# Interface mutations in a minibinder designed against GreA

A phenylalanine on a loop of the bacterial transcription elongation factor GreA was the most distinctive residue of the site addressed here. The design was a 64-residue minibinder with three helices. Every structure and every effect on binding described below was predicted by computation, and none was measured.

Target sequence: MHNTNNGEVILTKEGLRKLKEKIRYLEVVKRKEIQKDIKRALEYGDISENAEYNIALEAQRMNEINIVRLKQRLSNAKVVDKECCSEGIGIGTTLKLKNLDSQEEVEYIFVPDDQIDFTQHKISINSPLGQAFLGHQEGDKVEIEVPIGILRYSILKIIK

Starting binder: GPPSPKSQKILAELGKGMKVAIDAGAKVDDIIDLVEEKRDEVPPSDRAAFRPFRAVVRILQKLQ

In silico complex, binder last:
Amino acid sequence: MHNTNNGEVILTKEGLRKLKEKIRYLEVVKRKEIQKDIKRALEYGDISENAEYNIALEAQRMNEINIVRLKQRLSNAKVVDKECCSEGIGIGTTLKLKNLDSQEEVEYIFVPDDQIDFTQHKISINSPLGQAFLGHQEGDKVEIEVPIGILRYSILKIIK
Amino acid sequence: GPPSPKSQKILAELGKGMKVAIDAGAKVDDIIDLVEEKRDEVPPSDRAAFRPFRAVVRILQKLQ
Repeated sequence: MHNTNNGEVILTKEGLRKLKEKIRYLEVVKRKEIQKDIKRALEYGDISENAEYNIALEAQRMNEINIVRLKQRLSNAKVVDKECCSEGIGIGTTLKLKNLDSQEEVEYIFVPDDQIDFTQHKISINSPLGQAFLGHQEGDKVEIEVPIGILRYSILKIIK
Repeated sequence: GPPSPKSQKILAELGKGMKVAIDAGAKVDDIIDLVEEKRDEVPPSDRAAFRPFRAVVRILQKLQ
């Protein structure tokens, strides 16, 4: 029986290392800094007009939320080799596409989630667009349903 | 006053990145990460300029 990798976060080895370091930073460094901020705010008496105390409590709340979120991402992580290329469209593939509604040509590079960079057209292989193009070949027309509507593309070129 | 020239460049990069992300159907969480990353790159005095981008995120969250 083949299991799908539902909820999986695809990372490189370096991405996994950076995620672990971020969690450590939030747990060891930032949590202690916030605790010091809370103690300092409490030194000003009965906590009246305690904007600094409330700011420190909000920072603490946000830091704990971020730790939980990042730990969940870590528990769902699957490490892949960023240089690995299989047949067809996958990680490392560059797609040249034509938007069939606007006639604009765009290029996207499929990457693991830790390498997402929309300003460089690097999108997740796990995104709706990445998943929609799996199994397709040059010349294919693909429609993708996204929150803002339907995207319609044709594949001009697949570059591995 | 208006954002500094450095902050204006960061805002332009964010706008470009959000268009790419929206056109690619990116997860809203990835778009939120982009917005917050770029916001952290500007001084607090220029962060009000991020209000329109956060409004777009809220719309995307509702459509999801």

In the starting model, that phenylalanine, target Phe118, lay against binder residues Val20, Ala21, Ala26, Asp30 and Leu34. Binder Ile22 and Leu63 met target Ile148, and binder Asp33 formed a salt bridge with target Arg69. Each candidate was built from, and compared with, the current lead, meaning the best design up to that point.

## Tryptophan in place of Ala24

The binder was modified with tryptophan in place of Ala24, and its predicted affinity fell sharply. The alanine, on the first helix, had rested against target Tyr108 and Ile123, whereas the tryptophan candidate could not be placed reliably on the target. A position that accommodated a methyl group probably lacked room for an indole ring, however hydrophobic its surroundings. Ala24 was retained.

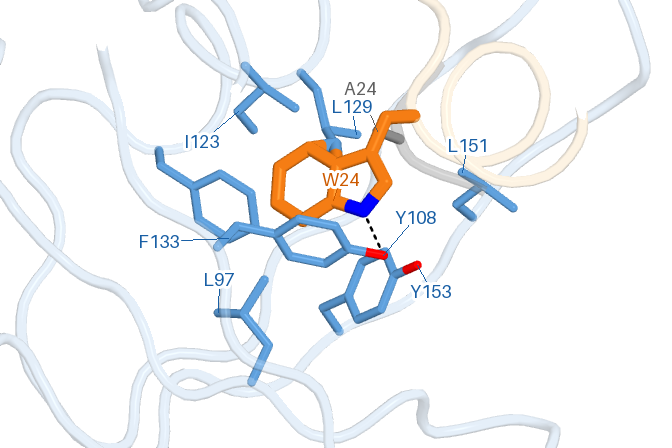
Tryptophan (orange) in place of Ala24 (gray), with target residues including Tyr108, Ile123 and Leu129 in blue. Dashes in these pictures mark polar contacts in a single prediction; the description keeps to bonds found in a majority of the models.

## Arginine in place of Ala21

Consider arginine in place of Ala21, which worsened predicted binding. Ala21, also on the first helix, had lain against target Phe118, and with arginine no dependable bound arrangement emerged. The long side chain may have obstructed the close approach of the helix to the aromatic ring. The starting design remained the current lead.

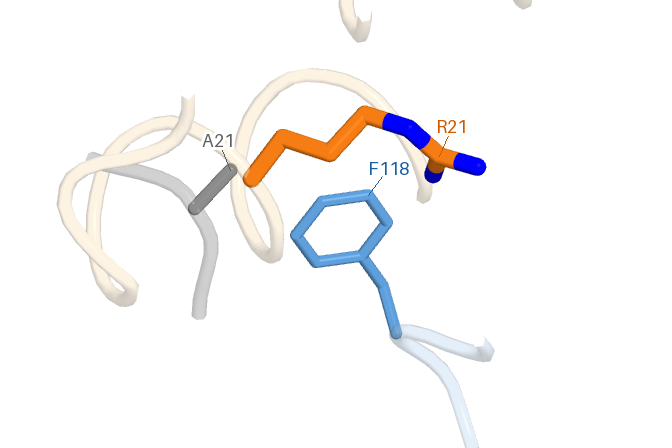
Arginine in place of Ala21, shown with target Phe118.

## Valine in place of Leu63

When it came to valine in place of Leu63, predicted binding stayed about where it was. Near the end of the third helix, leucine had touched target Pro147 and Ile148, while the shorter valine reached only Pro147. The contact between this position and Ile148 therefore appeared to contribute little. The mutation was not carried forward.

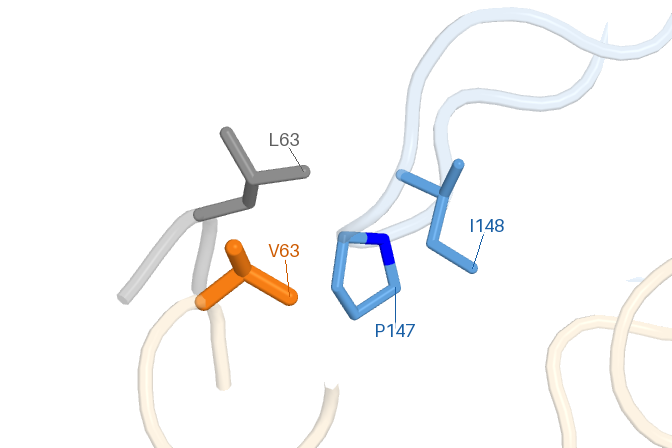
Valine in place of Leu63, shown with target Pro147 and Ile148.

## Histidine in place of Lys16

With histidine in place of Lys16, the binder's computed affinity held steady. The lysine, on the first helix, had made no persistent contact with the target. Histidine settled against target Thr119 and His121 and formed a hydrogen bond to the latter. Polar groups must give up water to pair with each other, which may explain why the added contacts brought no net benefit. Lys16 was kept.

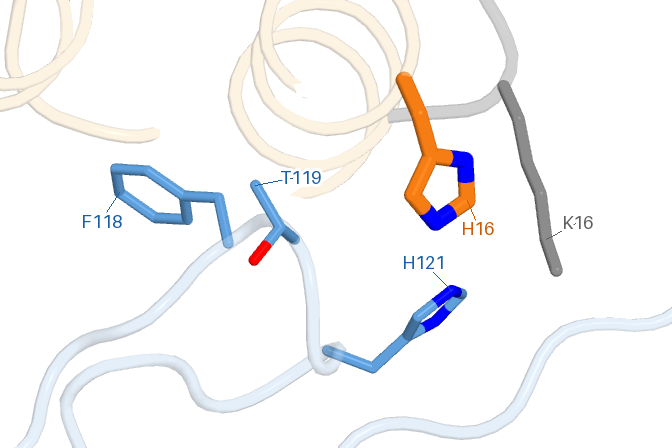
Histidine in place of Lys16, shown with target Phe118, Thr119 and His121.

## Phenylalanine in place of Ala21

The next candidate carried phenylalanine in place of Ala21, which weakened modelled binding. Two aromatic rings can stack favorably, but here the alanine's contact with target Phe118 gave way to a complex of uncertain geometry. Since a charged and an aromatic replacement had both fared poorly, their shared bulk was the likelier cause. The mutation was discarded.

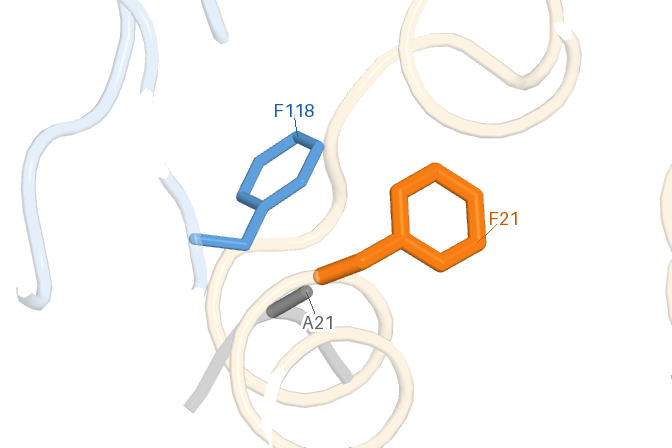
Phenylalanine in place of Ala21, shown with target Phe118.

## Phenylalanine in place of Arg54

As for phenylalanine in place of Arg54, predicted binding got better. The arginine, on the third helix, had no stable partner on the target, whereas the new ring grazed target Met62. Methionine is a favorable neighbor for an aromatic ring, although so light a contact explained the gain only in part. This candidate became the current lead, and Phe54 was carried forward.

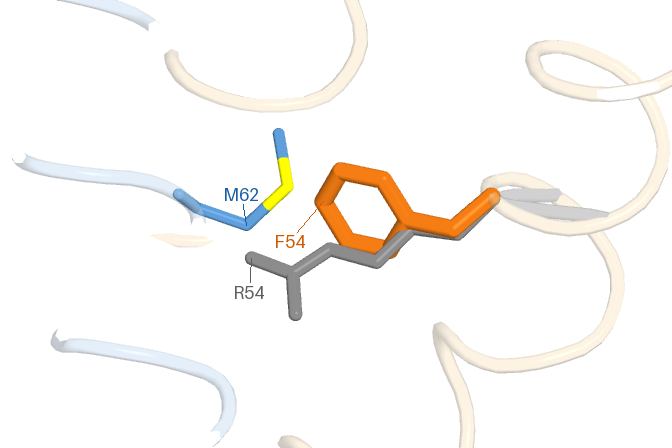
Phenylalanine in place of Arg54, shown with target Met62 and with the previous binder superimposed on the new pose.

## Tyrosine in place of Arg39

The second helix was modified with tyrosine in place of Arg39, and predicted affinity fell. Arginine had sat close to the like charge of target Lys30, while tyrosine lay against target Ala59. Elsewhere, binder Arg47 gained a salt bridge with target Asp37, and binder Phe54 gained packing against target Ile55 and Glu58. These apparently favorable changes did not account for the decline. Arg39 was retained.

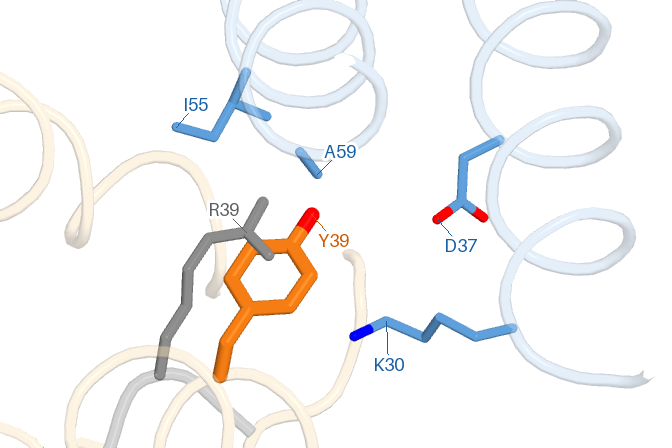
Tyrosine in place of Arg39, shown with target Lys30, Asp37, Ile55 and Ala59.

## Threonine in place of Lys38

Consider next threonine in place of Lys38, which greatly worsened computed binding. The lysine, on the second helix, had only brushed target Thr119, and threonine made no lasting contact. The loss seemed too large for that contact alone. Lysine may also have supported the binder's fold, since it suits a helix better than the short, branched threonine. The current lead was unchanged.

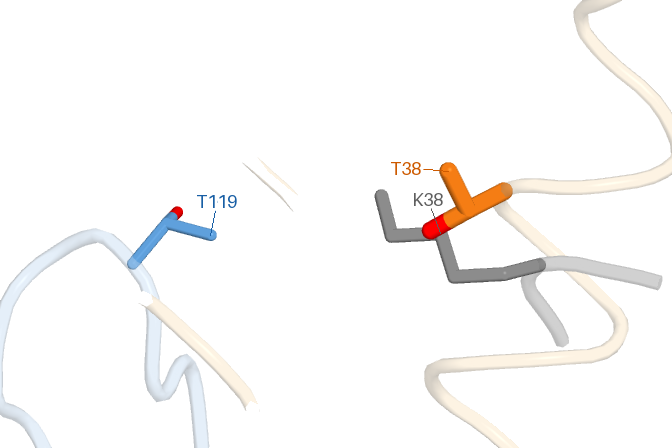
Threonine in place of Lys38, shown with target Thr119.

## Asparagine in place of Lys38

In the case of asparagine in place of Lys38, predicted binding got much worse. The light contact with target Thr119 again disappeared, and this time the binder shifted on the target. Asparagine and threonine are both shorter than lysine and less favorable in helices, so either reach or helix stability could have underlain both results. Lys38 stayed.

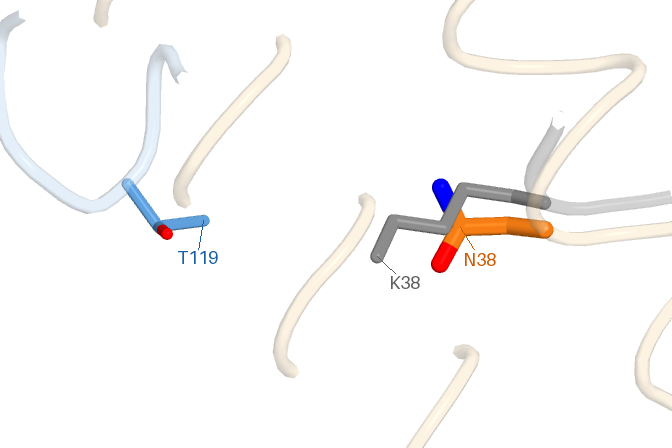
Asparagine in place of Lys38, shown with target Thr119.

## Aspartate in place of Ile32

The binder received aspartate in place of Ile32, and its modelled affinity dropped. From the second helix, isoleucine had made glancing contact with target Asn66 and Arg69. Aspartate formed no stable interaction, even with the oppositely charged arginine. Binder Arg39 was no longer close to target Lys30, but any relief of repulsion was apparently outweighed, perhaps by the loss of nonpolar surface on the helix. The mutation was set aside.

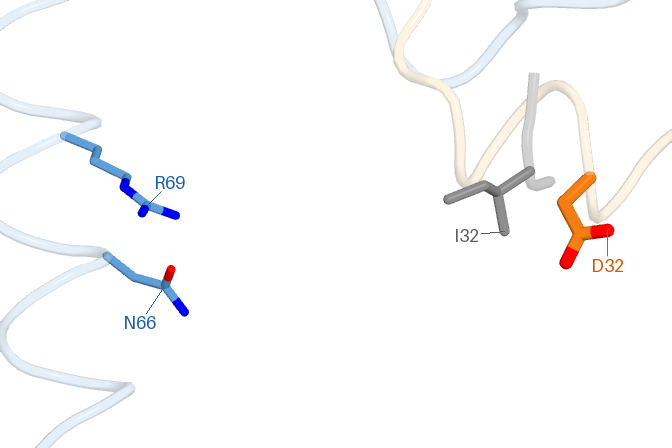
Aspartate in place of Ile32, shown with target Asn66 and Arg69.

## Isoleucine in place of Ala21

Another candidate carried isoleucine in place of Ala21, which severely weakened predicted binding. Isoleucine preserved the contact with target Phe118, but binder Ala26 and Leu34 both lost theirs with that ring, and binder Ala24 separated from target Ile123. The larger side chain seemed to act as a wedge that held its neighbors off the target. Together with the arginine and phenylalanine results, this suggested a strict size limit, and Ala21 was kept.

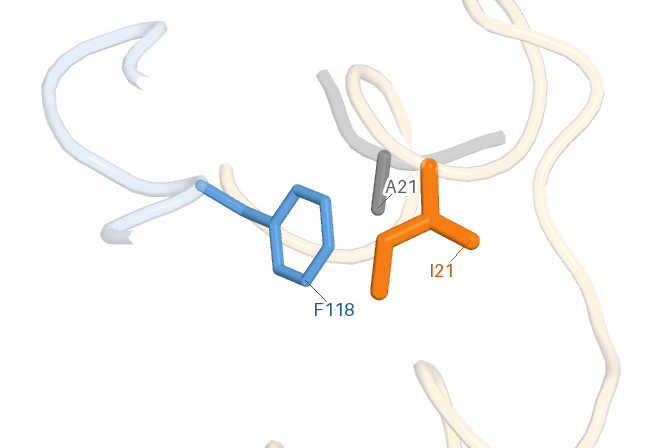
Isoleucine in place of Ala21, shown with target Phe118.

## Leucine in place of Arg39

When it came to leucine in place of Arg39, computed binding was essentially unchanged. The mutation removed a positive charge from the vicinity of target Lys30, and leucine found no regular partner of its own. Neither leucine nor tyrosine had improved on arginine, so this repulsion was probably a minor burden. The current lead kept Arg39.

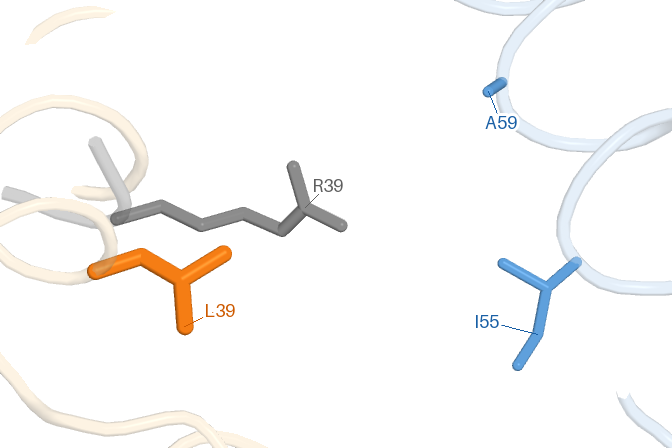
Leucine in place of Arg39, shown with target Ile55 and Ala59.

## Phenylalanine in place of Asp30 and leucine in place of Val57

The binder was modified with both phenylalanine in place of Asp30 and leucine in place of Val57, and its predicted affinity rose. Asp30, on the second helix, had formed a salt bridge with target Arg73 and touched target Ile116 and Phe118. Phenylalanine gave up the salt bridge but covered a broader patch of the target, comprising Val9, Arg73, Asp113, Ile116 and Phe118. Binder Asp23 also came to rest on target Leu151, and binder Arg39 was no longer near target Lys30.

Position 57, on the third helix, had no sustained target contact with either side chain. The wider packing of Phe30 was a plausible source of the gain, but leucine favors helices more than valine does and might have contributed from within the binder. The mutations were not tested separately, so neither could be credited alone. Both were carried forward in what became the current lead.

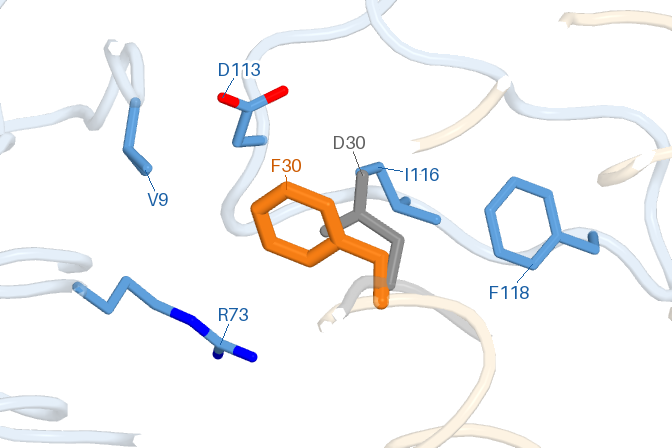
Phenylalanine in place of Asp30, shown with target Val9, Arg73, Asp113, Ile116 and Phe118.

## Alanine in place of Gly17

Consider alanine in place of Gly17, which made modelled binding far worse. The glycine, on the first helix, had skimmed target Phe118 and Thr119. Alanine engaged both more fully, but the binder moved. Its Asp23 left target Leu151, its Ile32 left target Arg69, and its Lys27 lost a hydrogen bond to the backbone of target Glu8.

In the shifted position, binder Glu36 formed a salt bridge with target Lys30, and binder Phe54 and Leu57 met target Glu58 and Met62, respectively. These gains did not compensate. Even an added methyl group appeared sufficient to displace the helix from its seat on the loop, and Gly17 was retained.

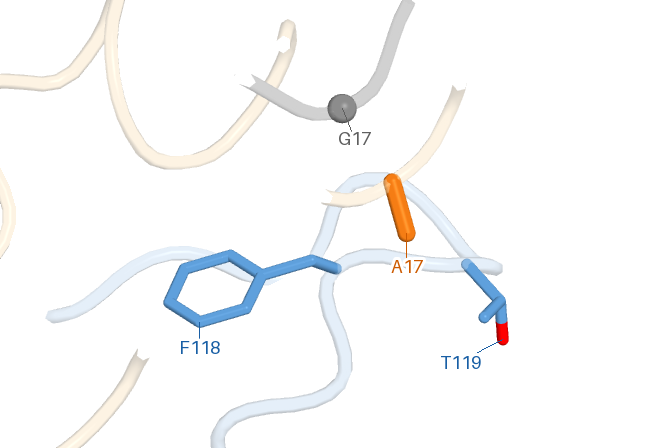
Alanine in place of Gly17, shown with target Phe118 and Thr119.

## Tyrosine in place of Ile22 and arginine in place of Glu36

As for tyrosine in place of Ile22 combined with arginine in place of Glu36, predicted binding deteriorated sharply. Ile22, on the first helix, had leaned on target Ile148, and Glu36, on the second, had lightly touched target Met62 and Asn66. The candidate yielded no trustworthy model of the complex. Crowding by tyrosine and repulsion between the new arginine and basic target residues were both possible, but their effects could not be separated. Neither mutation was kept.

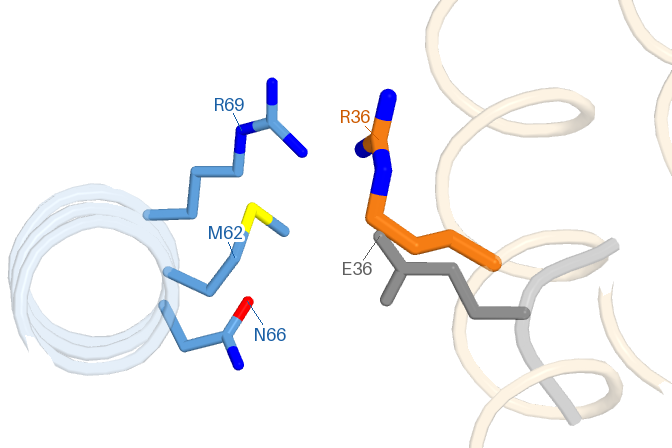
Arginine in place of Glu36, shown with target Met62, Asn66 and Arg69.

## Proline in place of Lys27

With proline in place of Lys27, the binder's computed affinity fell steeply. The lysine, in the loop joining the first two helices, had formed a hydrogen bond to the backbone of target Glu8. Proline cannot donate such a bond and made only marginal contact with target Arg73. The binder shifted, its Asp23 lost target Leu151, and its Arg39 and Asp40 approached target Lys30, as a like charge and a salt-bridge partner respectively. Loss of the hydrogen bond, possibly compounded by a stiffer loop, was a reasonable explanation. The current lead stood.

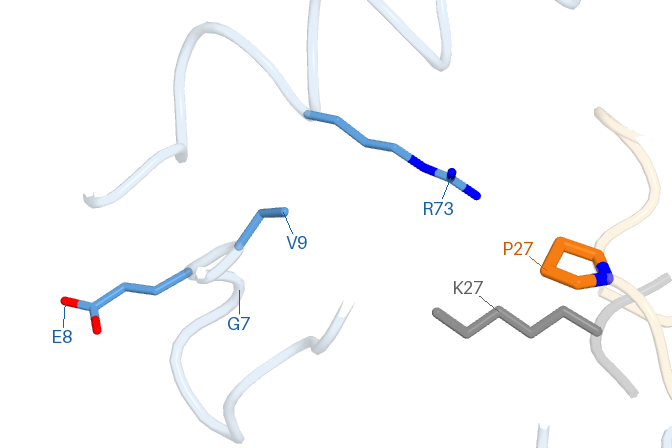
Proline in place of Lys27, shown with target Gly7, Glu8, Val9 and Arg73.

## Alanine in place of Ile59

A further candidate carried alanine in place of Ile59, which improved predicted binding. Neither residue at this third-helix position made steady contact with the target, so the interface offered no direct explanation. Alanine strongly favors helices and may have stabilized this one or altered its packing within the binder. The candidate became the current lead, with Ala59 carried forward.

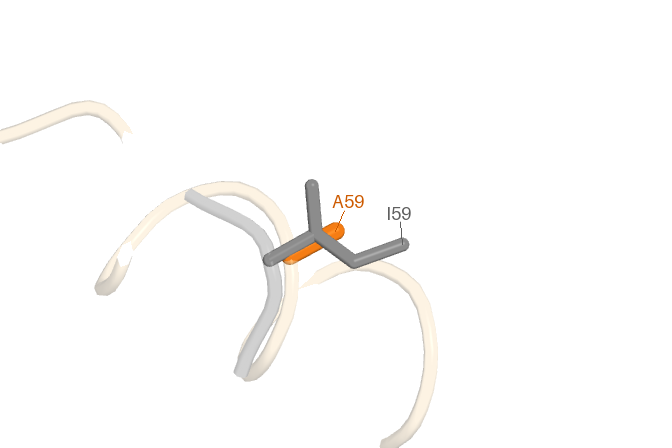
Alanine in place of Ile59, with no target residue near enough to be drawn.

## Serine in place of Lys27

When it came to serine in place of Lys27, predicted binding got far worse. In the current lead, the lysine had formed hydrogen bonds to the backbone of target Asn6 and Glu8. With serine, the binder's position could not be established with confidence. Because a small polar residue and a rigid proline were both so costly, the likely common cause was the loss of a long hydrogen-bond donor. Lys27 was retained.

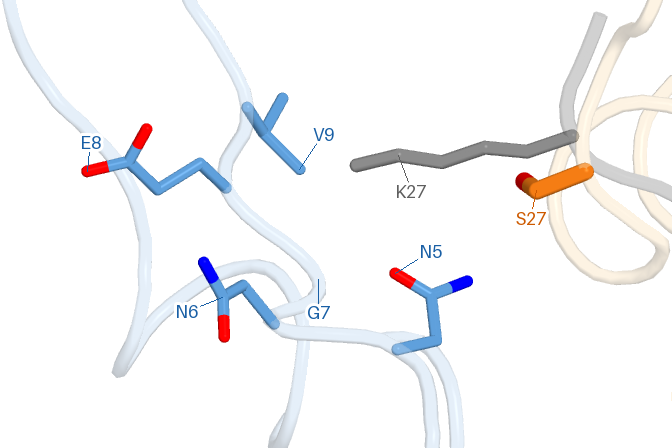
Serine in place of Lys27, shown with target residues Asn5 through Val9.

## The design with Phe30, Phe54, Leu57 and Ala59

The best design overall carried phenylalanine in place of both Asp30 and Arg54, leucine in place of Val57 and alanine in place of Ile59. Its predicted binding was far better than that of the starting design, and its interface was modelled with confidence.

Final binder: GPPSPKSQKILAELGKGMKVAIDAGAKVDFIIDLVEEKRDEVPPSDRAAFRPFFAVLRALQKLQ

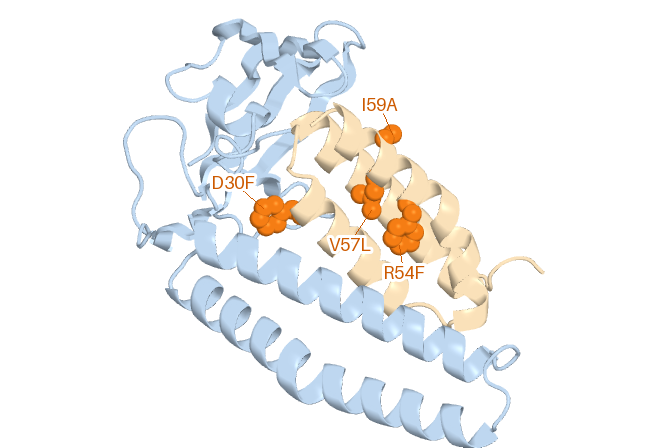
The whole final complex, with the target in pale blue, the binder in pale orange and the side chains that differ from the start as orange spheres.

## What the predictions favored against GreA

The predictions favored a close, largely nonpolar fit around target Phe118, supplied by binder Val20, Ala21, Ala26, Phe30 and Leu34. Small residues were preferred where the first helix met the target: glycine at binder position 17, alanine at 21, and alanine at 24, which in the final model lay against target Ile123 and Leu129 and shared a backbone hydrogen bond with the latter. Position 30 had room for an aromatic ring, favored in combination with leucine at 57. Binder Ile22, Asp23, Leu63 and Gln64 extended the interface over target Pro147, Ile148 and Leu151, and valine served about equally well at 63.

Around this center, the models favored lysine at binder position 27 to reach the backbone of the target's N-terminal segment. Binder Asp29 and Asp33 paired with target Arg69 and Arg73, although neither aspartate was varied. Isoleucine at 32, lysine at 38, phenylalanine at 54 and alanine at 59 were each preferred to the alternatives tried, the last without any steady target contact.

The changes to avoid, on these predictions, were added bulk at binder positions 17, 21 and 24, shorter replacements for the lysines at 27 and 38, aspartate at 32, tyrosine at 39, and the pairing of tyrosine at 22 with arginine at 36. New peripheral contacts did not reliably improve predicted binding, and they did not make up for a disturbed fit around target Phe118.